# Mutating an antibody Fv against a pentapeptide repeat-containing protein

The target is a pentapeptide repeat-containing protein from Cyanophyceae, possibly a single domain of it.

Target sequence: MDVEEFFRRYEAGERDFSGVDLSGANLEGVVLEDVNFVGADLSGASLCEASLNRVDLSKAELSGASFSEAGLVEVNLTGAILTNTFFGEPCMRRVNLTRVDLSEVNILWIENERRIKGIILCDTTMPDGTIRNDHCI

Starting Fv, numbered sequentially along each chain: VH: EVQLVESGGGLVQPDGSLRLSCAVSGYSSIYGFVMNWIRQTPGKGLEWVASVDHKDEKYYNPSVKGRITISRDGSKNTFYLQMNSLRAEDTAVYYCAKLHSMEGFSRFDVWGQGTLVTVSS VL: DIQLTQSPSSLSASVGDRVTITCRASKSLIYDDNDALNWYQQKPGRAPKLLIYAADELDSGVPSRFSGSGSGTDFTLTISSLQPEDFATYYCQQRLDPPSTFGQGTKVEIK

Co-folded model of the target and the binder:
Amino acid sequence: MDVEEFFRRYEAGERDFSGVDLSGANLEGVVLEDVNFVGADLSGASLCEASLNRVDLSKAELSGASFSEAGLVEVNLTGAILTNTFFGEPCMRRVNLTRVDLSEVNILWIENERRIKGIILCDTTMPDGTIRNDHCI
Amino acid sequence: EVQLVESGGGLVQPDGSLRLSCAVSGYSSIYGFVMNWIRQTPGKGLEWVASVDHKDEKYYNPSVKGRITISRDGSKNTFYLQMNSLRAEDTAVYYCAKLHSMEGFSRFDVWGQGTLVTVSS
Amino acid sequence: DIQLTQSPSSLSASVGDRVTITCRASKSLIYDDNDALNWYQQKPGRAPKLLIYAADELDSGVPSRFSGSGSGTDFTLTISSLQPEDFATYYCQQRLDPPSTFGQGTKVEIK
Repeated sequence: MDVEEFFRRYEAGERDFSGVDLSGANLEGVVLEDVNFVGADLSGASLCEASLNRVDLSKAELSGASFSEAGLVEVNLTGAILTNTFFGEPCMRRVNLTRVDLSEVNILWIENERRIKGIILCDTTMPDGTIRNDHCI
Repeated sequence: EVQLVESGGGLVQPDGSLRLSCAVSGYSSIYGFVMNWIRQTPGKGLEWVASVDHKDEKYYNPSVKGRITISRDGSKNTFYLQMNSLRAEDTAVYYCAKLHSMEGFSRFDVWGQGTLVTVSS
Repeated sequence: DIQLTQSPSSLSASVGDRVTITCRASKSLIYDDNDALNWYQQKPGRAPKLLIYAADELDSGVPSRFSGSGSGTDFTLTISSLQPEDFATYYCQQRLDPPSTFGQGTKVEIK
């Protein structure tokens, strides 16, 4: 699915894009709100400076994607694949990182209390190889 | 890098009409953008005029409602401000500005250089 | 509409001075543990440029001599050591309630 088709359907009221192929998509600076991207392929996509509000990215393919300077509010990344994913300086509120492997992600931003609040760490692999279970239910 | 360039300003008579354009470059598509028009006068400072959001929903300042229409043309990567029944108080520099719409953190992160609209008195 | 009142309307300062500008809102700007208040810089003949959002978050590429503080109704922009390029007008903006509104501006002049 190309970006124009995605937004045409989104503007028509569609919100369920589970399993969609948006690999390599240019989504720089866009606003995504109330979107189901469960199992979507966003590999190599650019989400630089994007705003994601209430987006479900669980089990999504995000390998090689970029979130540099992105804003994420109530985003579910449970089980997402983040191999070589770039986060630059993101801003996060209530992001679920359950079963995410961060071993190839620079996490200095994850300890930035001014930018990062309310993250969920459960069975989350940190860059040093340790597993965090801070917020398991 | 996203850049915004306004055009279409100029001198217009009272009750006249003018269409302003905001051309977007450095990006292949304007789908998903939230765009705003903001105007500036020496006496009133900065005033928000109109918005079109990522769902193509449109919002207007009550001071201009019924006289001004915001729109976009994705095929031209351009946003428009159609201004009708112009008054002396509409004389201003008009900016288009892109919204970073993270909830609780929204702000105008990219601005154009502005275009001057002068309504002769 | 939420009104924003900046103080002072103008000031003169020397390079190296600490400069503070205040913005007062007619109602609390708290949203979800953050304050919906932004600061912009505008140089003569140029468009506004974002400096700070959410009261205290520096925009990417903004020099660290700029900082924001305050909460609720009272906010402050601080320039810790004024530089020649900081000669400009500064605006606060609220984005809690439509219509979004701006302060009247504070002009910073170099002595």

All structures and outcomes here come from comparing computed models, and none is measured.

## 1. Heavy Val34 to Pro, light Glu57 to Arg

Heavy Val34 in CDR-H1 rests against target Val31, and light Glu57 in CDR-L2 against target Arg114. Should both mutations be made, predicted recognition of the target will deteriorate sharply.

The mutant has no reliable pose, so the starting design remains the parent. Arginine may be repelled by target Arg114, and proline may distort the heavy chain's backbone.

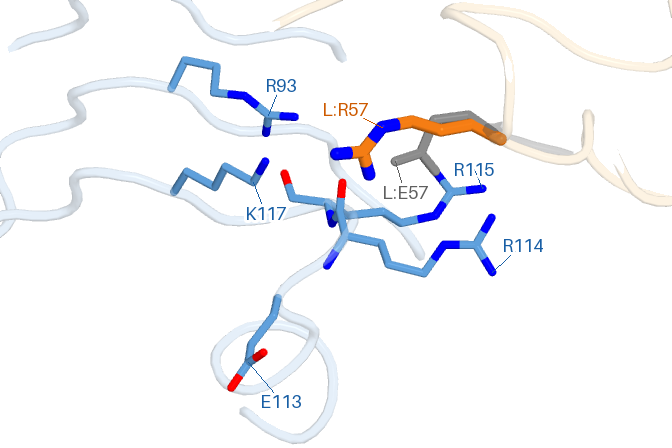
Light Glu57 to Arg, laid onto the parent's pose near target Arg114 and Arg115, with the old side chain gray, the new one orange and target residues blue. The close-ups each come from a single predicted structure, whose polar contacts are dashed; the text counts only contacts that most of the models share.

## 2. Heavy Tyr31 to Asn, heavy Glu103 to Ala

Heavy Tyr31 in CDR-H1 contacts target Glu4 and Phe7. Heavy Glu103 in CDR-H3 touches target Asn53 and forms a salt bridge with Arg54, though it lies near the like-charged Glu33. What this pair does to predicted binding is weaken it greatly.

No dependable pose emerges, and the parent stands. Losing an aromatic surface and a salt bridge probably outweighs any relief of repulsion.

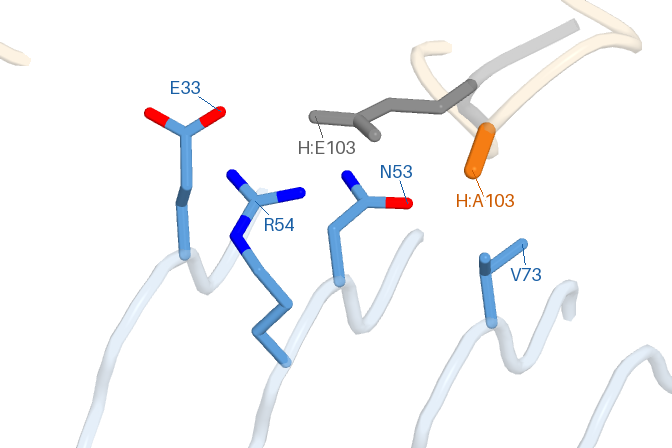
Heavy Glu103 to Ala, laid onto the parent's pose near target Glu33, Asn53 and Arg54.

## 3. Heavy Asp56 to Asn, heavy Glu57 to Asp

In CDR-H2, heavy Asp56 grazes target Glu11, while heavy Glu57 has no lasting contact. Here's my read on the models: probably a gain in affinity. This mutant becomes the parent.

Neither new residue adds a contact, and light Asn34 loses its hydrogen bond to target Arg93. Removing a negative charge near target Glu11 could help, but the contacts do not explain the gain.

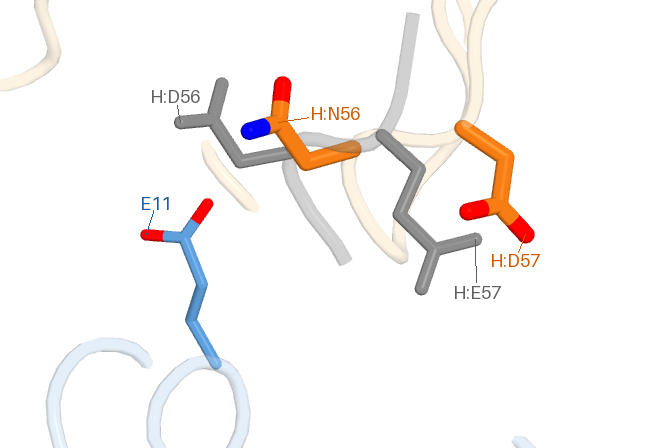
Heavy Asp56 to Asn and heavy Glu57 to Asp, shown with target Glu11.

## 4. Heavy Phe105 to Ile, light Asp33 to Thr

Heavy Phe105 in CDR-H3 lies against target Cys91 and Arg115. Light Asp33 in CDR-L1 forms a salt bridge with target Lys117. Should these mutations be made, modelled recognition will fall steeply.

The mutant cannot be placed with confidence and is dropped. Isoleucine lacks the flat ring that suits an arginine neighbor, and threonine cannot pair charges with lysine, so either could be responsible.

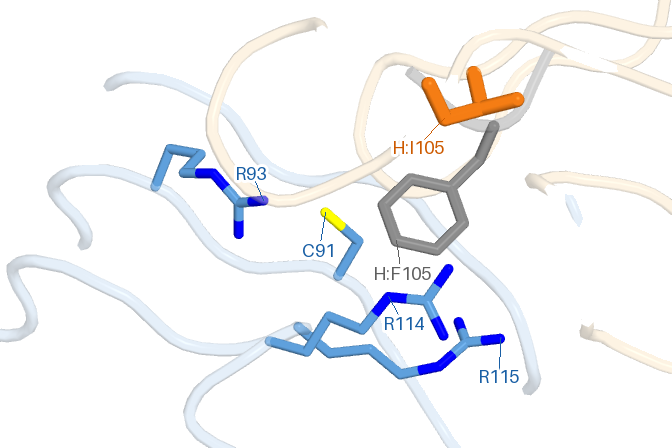
Heavy Phe105 to Ile, laid onto the parent's pose near target Cys91, Arg114 and Arg115.

## 5. Heavy Ser28 to Pro, heavy Phe33 to Met

In CDR-H1, heavy Ser28 only brushes target Val3, and heavy Phe33 contacts target Gly29. What these mutations are expected to do to binding is strengthen it, and both carry forward.

Heavy Pro28 settles against target Asn26, while heavy Met33 makes no consistent contact. Heavy Tyr27 shifts from target Asn26 to Gly29, hydrogen bonding to its backbone, and heavy Met102 reaches target Glu69. Proline may stiffen CDR-H1 in a shape that suits this target loop, though its effect is not isolated.

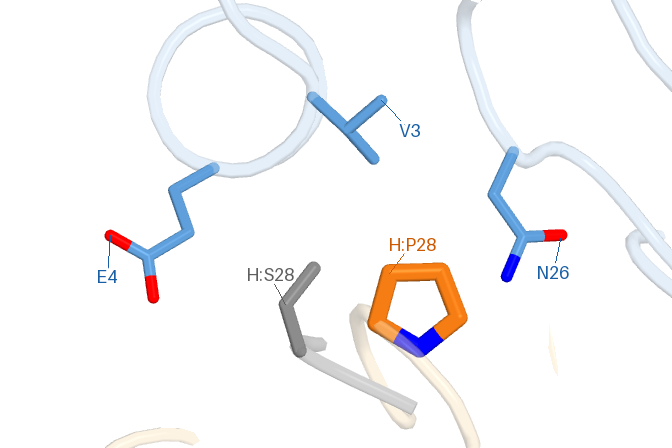
Heavy Ser28 to Pro, shown with target Val3, Glu4 and Asn26.

## 6. Heavy Tyr31 to Arg, light Asp33 to Phe

Heavy Tyr31 now leans on Phe7 and Glu11 in a target helix, and light Asp33 pairs with target Lys117. My read on this prediction: probably a loss in affinity. The parent is kept.

Heavy Arg31 retains those neighbors and adds salt bridges to target Glu4 and Glu11. Light Phe33 touches target Lys117 without a charge pair, and contacts shift elsewhere. The new salt bridges apparently do not repay what is lost, perhaps because exposed charges are already well satisfied by water.

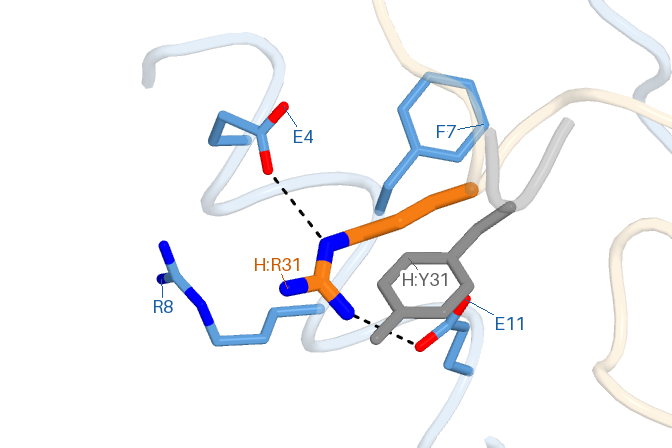
Heavy Tyr31 to Arg, shown with target Glu4, Phe7, Arg8 and Glu11.

## 7. Heavy Tyr31 to Asn, light Asp33 to Gly

The same residues change, again starting from contacts with target Phe7, Glu11 and Lys117. Should this version be made, computed recognition will deteriorate greatly, so the parent stays.

Heavy Asn31 keeps target Phe7 but loses Glu11, and light Gly33 scarcely reaches target Lys117. Light Asp32 trades target Lys117 for a salt bridge with Arg94. The smaller residues likely loosen both chains' hold.

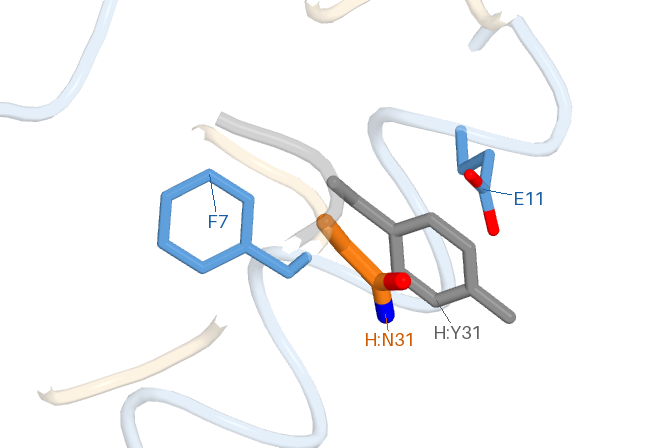
Heavy Tyr31 to Asn, shown with target Phe7 and Glu11.

## 8. Heavy Lys98 to Arg, light Asp33 to Ser

Heavy Lys98 in CDR-H3 skims target Gly29, and light Asp33 has its salt bridge to target Lys117. What this combination does to modelled binding is weaken it, and it is set aside.

Heavy Arg98 gains a salt bridge to target Glu49, but light Ser33 hardly touches target Lys117, and heavy Met102 leaves target Glu69. The new charge pair seems not to compensate for these losses.

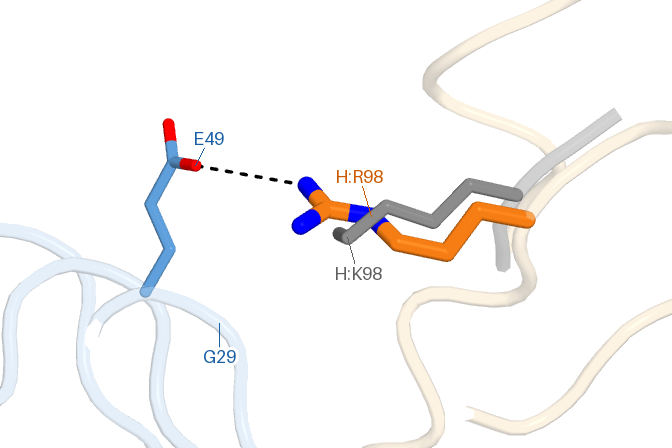
Heavy Lys98 to Arg, shown with target Gly29 and Glu49.

## 9. Heavy Ser29 to Gly, heavy Arg107 to Glu

Heavy Ser29 in CDR-H1 sits against target Phe7, and heavy Arg107 in CDR-H3 lightly touches target Glu69. Here's my read on the computed result: probably a large loss in affinity. The parent is unchanged.

No trustworthy pose is found. Glutamate would bring a like charge toward target Glu69, while glycine removes a side chain and may loosen CDR-H1.

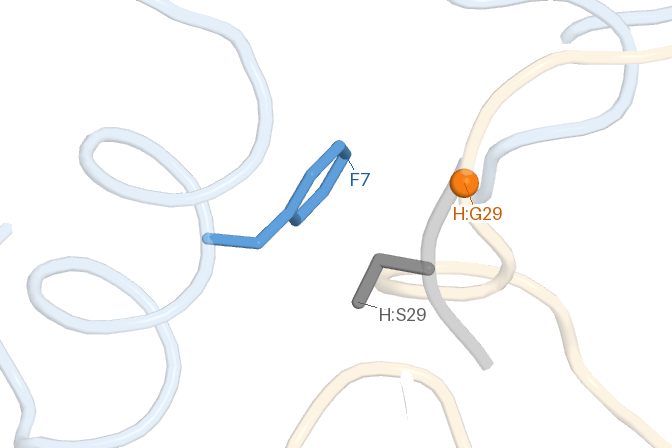
Heavy Ser29 to Gly, shown with target Phe7.

## 10. Heavy Gly32 to Ser, heavy Met102 to Arg

Heavy Gly32 in CDR-H1 hydrogen bonds, backbone to backbone, with Val31 in a target strand. Heavy Met102 in CDR-H3 lies across target Glu69, Ala70, Gly71 and Cys91. Should both be mutated, predicted recognition will drop sharply.

The pose is uncertain, and neither mutation is kept. Arginine may be too bulky for this site, or serine may disturb the backbone geometry that glycine allows.

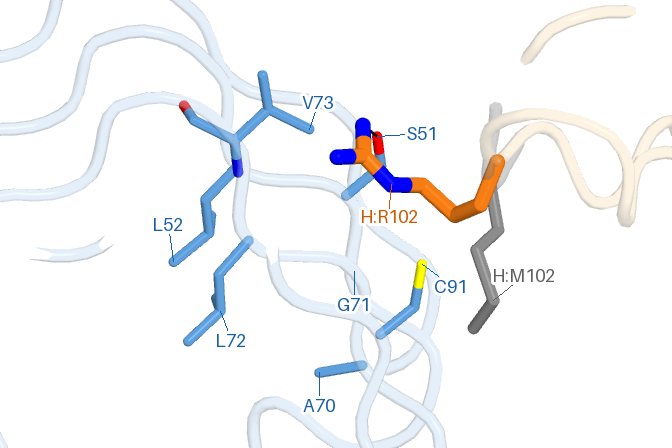
Heavy Met102 to Arg, shown with target Ser51, Ala70, Gly71, Val73 and Cys91.

## 11. Heavy Ser101 to Ile, heavy Asp109 to Asn

In CDR-H3, the backbone of heavy Ser101 hydrogen bonds to target Ser51, and heavy Asp109 sits close to the like-charged target Glu49. What these mutations do to predicted binding is strengthen it, giving a new parent.

Heavy Ile101 gives up the hydrogen bond but covers target Val31 and Ser51. Heavy Asn109 just grazes target Glu49, and heavy Phe105 picks up target Arg114. Added hydrophobic contact and reduced repulsion are both plausible contributors.

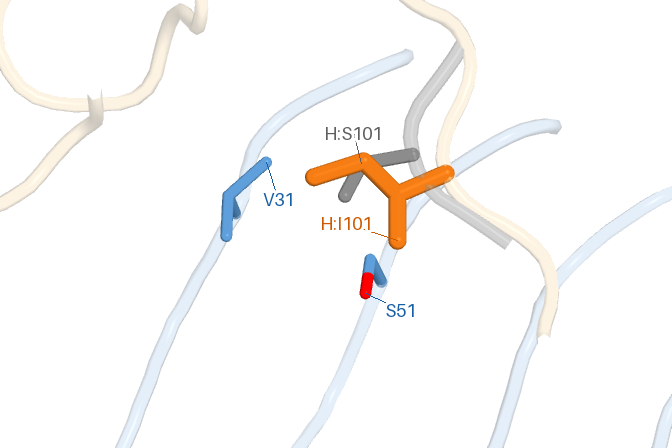
Heavy Ser101 to Ile, shown with target Val31 and Ser51.

## 12. Heavy Gly32 to Leu, light Asp33 to Gly

Heavy Gly32 holds its backbone bond to target Val31, and light Asp33 its salt bridge to target Lys117. My read on the models here: probably a loss in affinity. The parent remains.

Heavy Leu32 preserves the bond and adds contacts with target Phe7, Tyr10 and Val30, but heavy Pro28 moves from target Asn26, Leu27 and Val30 to Phe7. Light Gly33 loses the salt bridge and only skims target Arg114. Either that loss or the shift in CDR-H1 could outweigh the extra packing.

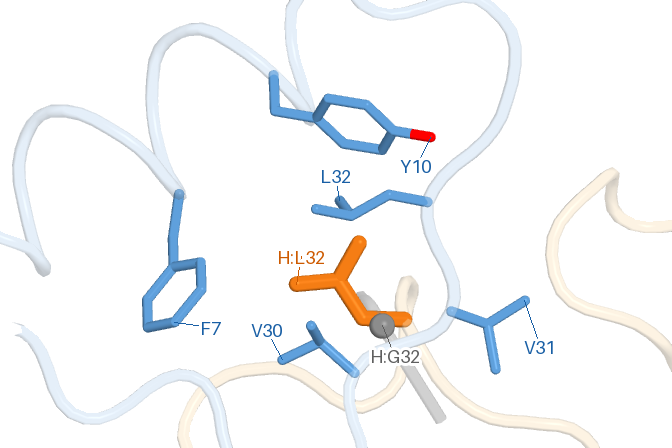
Heavy Gly32 to Leu, shown with target Phe7, Tyr10, Val30 and Val31.

## 13. Heavy Met102 to Gln, light Asn34 to Ile

Heavy Met102 contacts target Glu69, Pro90 and Cys91. Light Asn34 in CDR-L1 touches and hydrogen bonds to target Arg114. Should these mutations be made, recognition is predicted to improve, and the mutant takes over as parent.

Heavy Gln102 hydrogen bonds to the backbone of target Glu69, Ala70 and Glu89 while staying against Cys91. Heavy His100 gains target Glu69, and heavy Glu103 gains target Val73 and Cys91. Light Ile34 only brushes target Arg93 and Arg114. Glutamine is the likelier contributor, since it has roughly methionine's reach and an amide that suits exposed loop backbone.

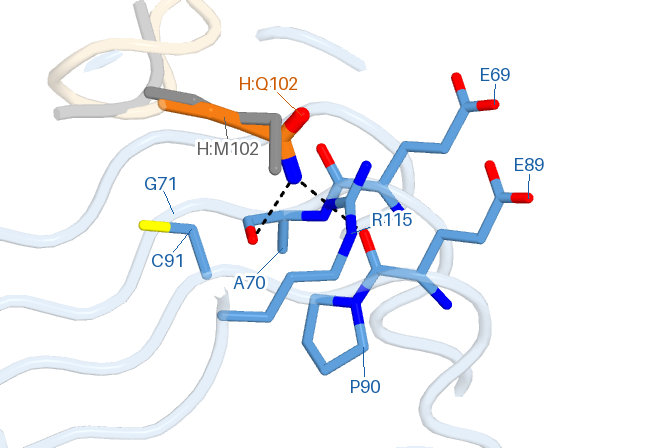
Heavy Met102 to Gln, shown with target Glu69, Ala70, Glu89, Pro90 and Cys91.

## 14. Heavy Phe105 to Gln, light Glu57 to Leu

Heavy Phe105 rests against target Cys91, Arg114 and Arg115, and light Glu57 forms salt bridges with both arginines. What this pair does to computed binding is weaken it severely. The parent is retained.

Heavy Gln105 and light Leu57 make only glancing contact. Removing the ring and the negative charge together probably releases the target's basic loop.

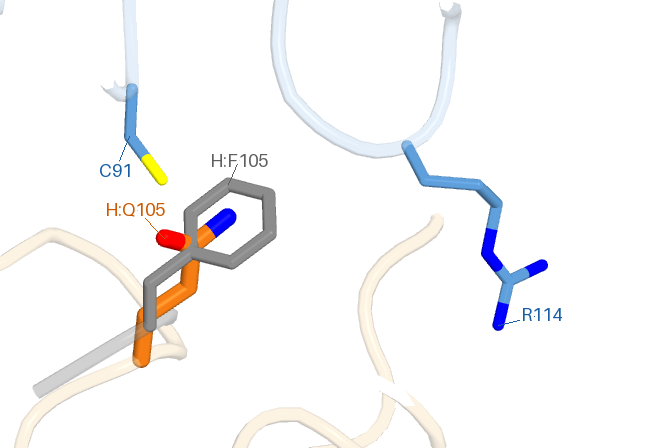
Heavy Phe105 to Gln near target Cys91 and Arg114, with the parent laid onto the mutant's pose.

## 15. Heavy Tyr31 to Asn, heavy Arg107 to His

Heavy Tyr31 contacts target Glu11, and heavy Arg107 now forms a salt bridge with target Glu69. Here's my read on this prediction: probably a large loss in affinity. Neither mutation carries forward.

Heavy Asn31 still touches target Glu11, but framework residue heavy Arg72 loses its salt bridge there. Heavy His107, shorter and mostly neutral, has no stable contact. The lost charge pairs are a likely cause.

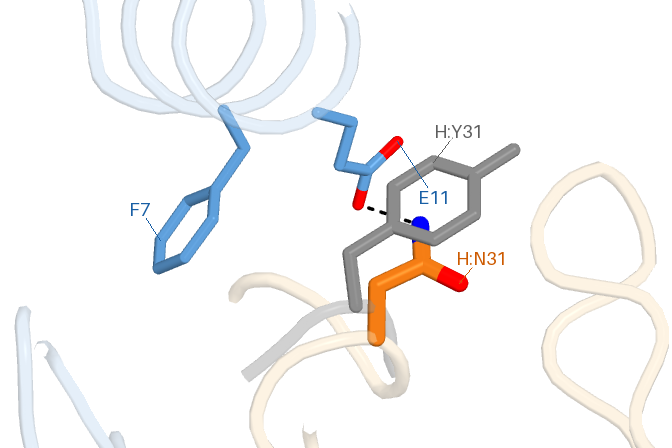
Heavy Tyr31 to Asn, shown with target Phe7 and Glu11.

## The best design and what the target favors

Mutant 13 is the best overall, with a confidently modelled interface and far better predicted binding than the start. It combines heavy Pro28, Met33, Asn56, Asp57, Ile101, Gln102 and Asn109 with light Ile34.

Its sequence: VH: EVQLVESGGGLVQPDGSLRLSCAVSGYPSIYGMVMNWIRQTPGKGLEWVASVDHKNDKYYNPSVKGRITISRDGSKNTFYLQMNSLRAEDTAVYYCAKLHIQEGFSRFNVWGQGTLVTVSS VL: DIQLTQSPSSLSASVGDRVTITCRASKSLIYDDIDALNWYQQKPGRAPKLLIYAADELDSGVPSRFSGSGSGTDFTLTISSLQPEDFATYYCQQRLDPPSTFGQGTKVEIK

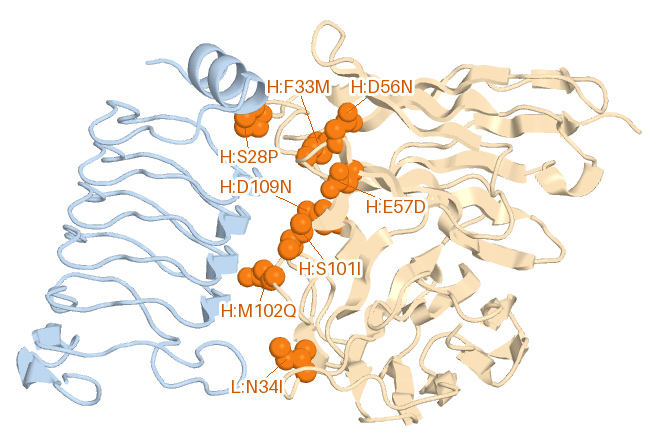
The whole final complex, with the target pale blue, the binder pale orange and side chains that differ from the start as orange spheres.

Every mutant changes two positions, so these preferences are inferred. The predictions favor a CDR-H1 that fits closely along target Asn26 to Val31, with heavy Tyr27, Pro28 and a backbone bond from heavy Gly32. Heavy Tyr31 stays beside the target helix. In CDR-H3 they favor a hydrophobic residue at heavy 101 over target Val31, a neutral amide at heavy 102 for the loop backbone, and an aromatic ring at heavy 105 against target Cys91, Arg114 and Arg115.

They also favor matched charges. Heavy Lys55, Arg72 and Arg107 meet target Glu33, Glu11 and Glu69, respectively, while neutral heavy Asn109 hydrogen bonds to target Glu49. Light Asp32, Asp33, Asp56 and Glu57 serve the basic patch of target Arg93, Arg114, Arg115 and Lys117.

The predictions argue against placing like charges together, removing the acids at light 33 or 57, and replacing heavy Tyr31, Gly32, Phe105 or Arg107. Every mutant that replaces one of these residues is predicted to bind less well, even when it gains new contacts.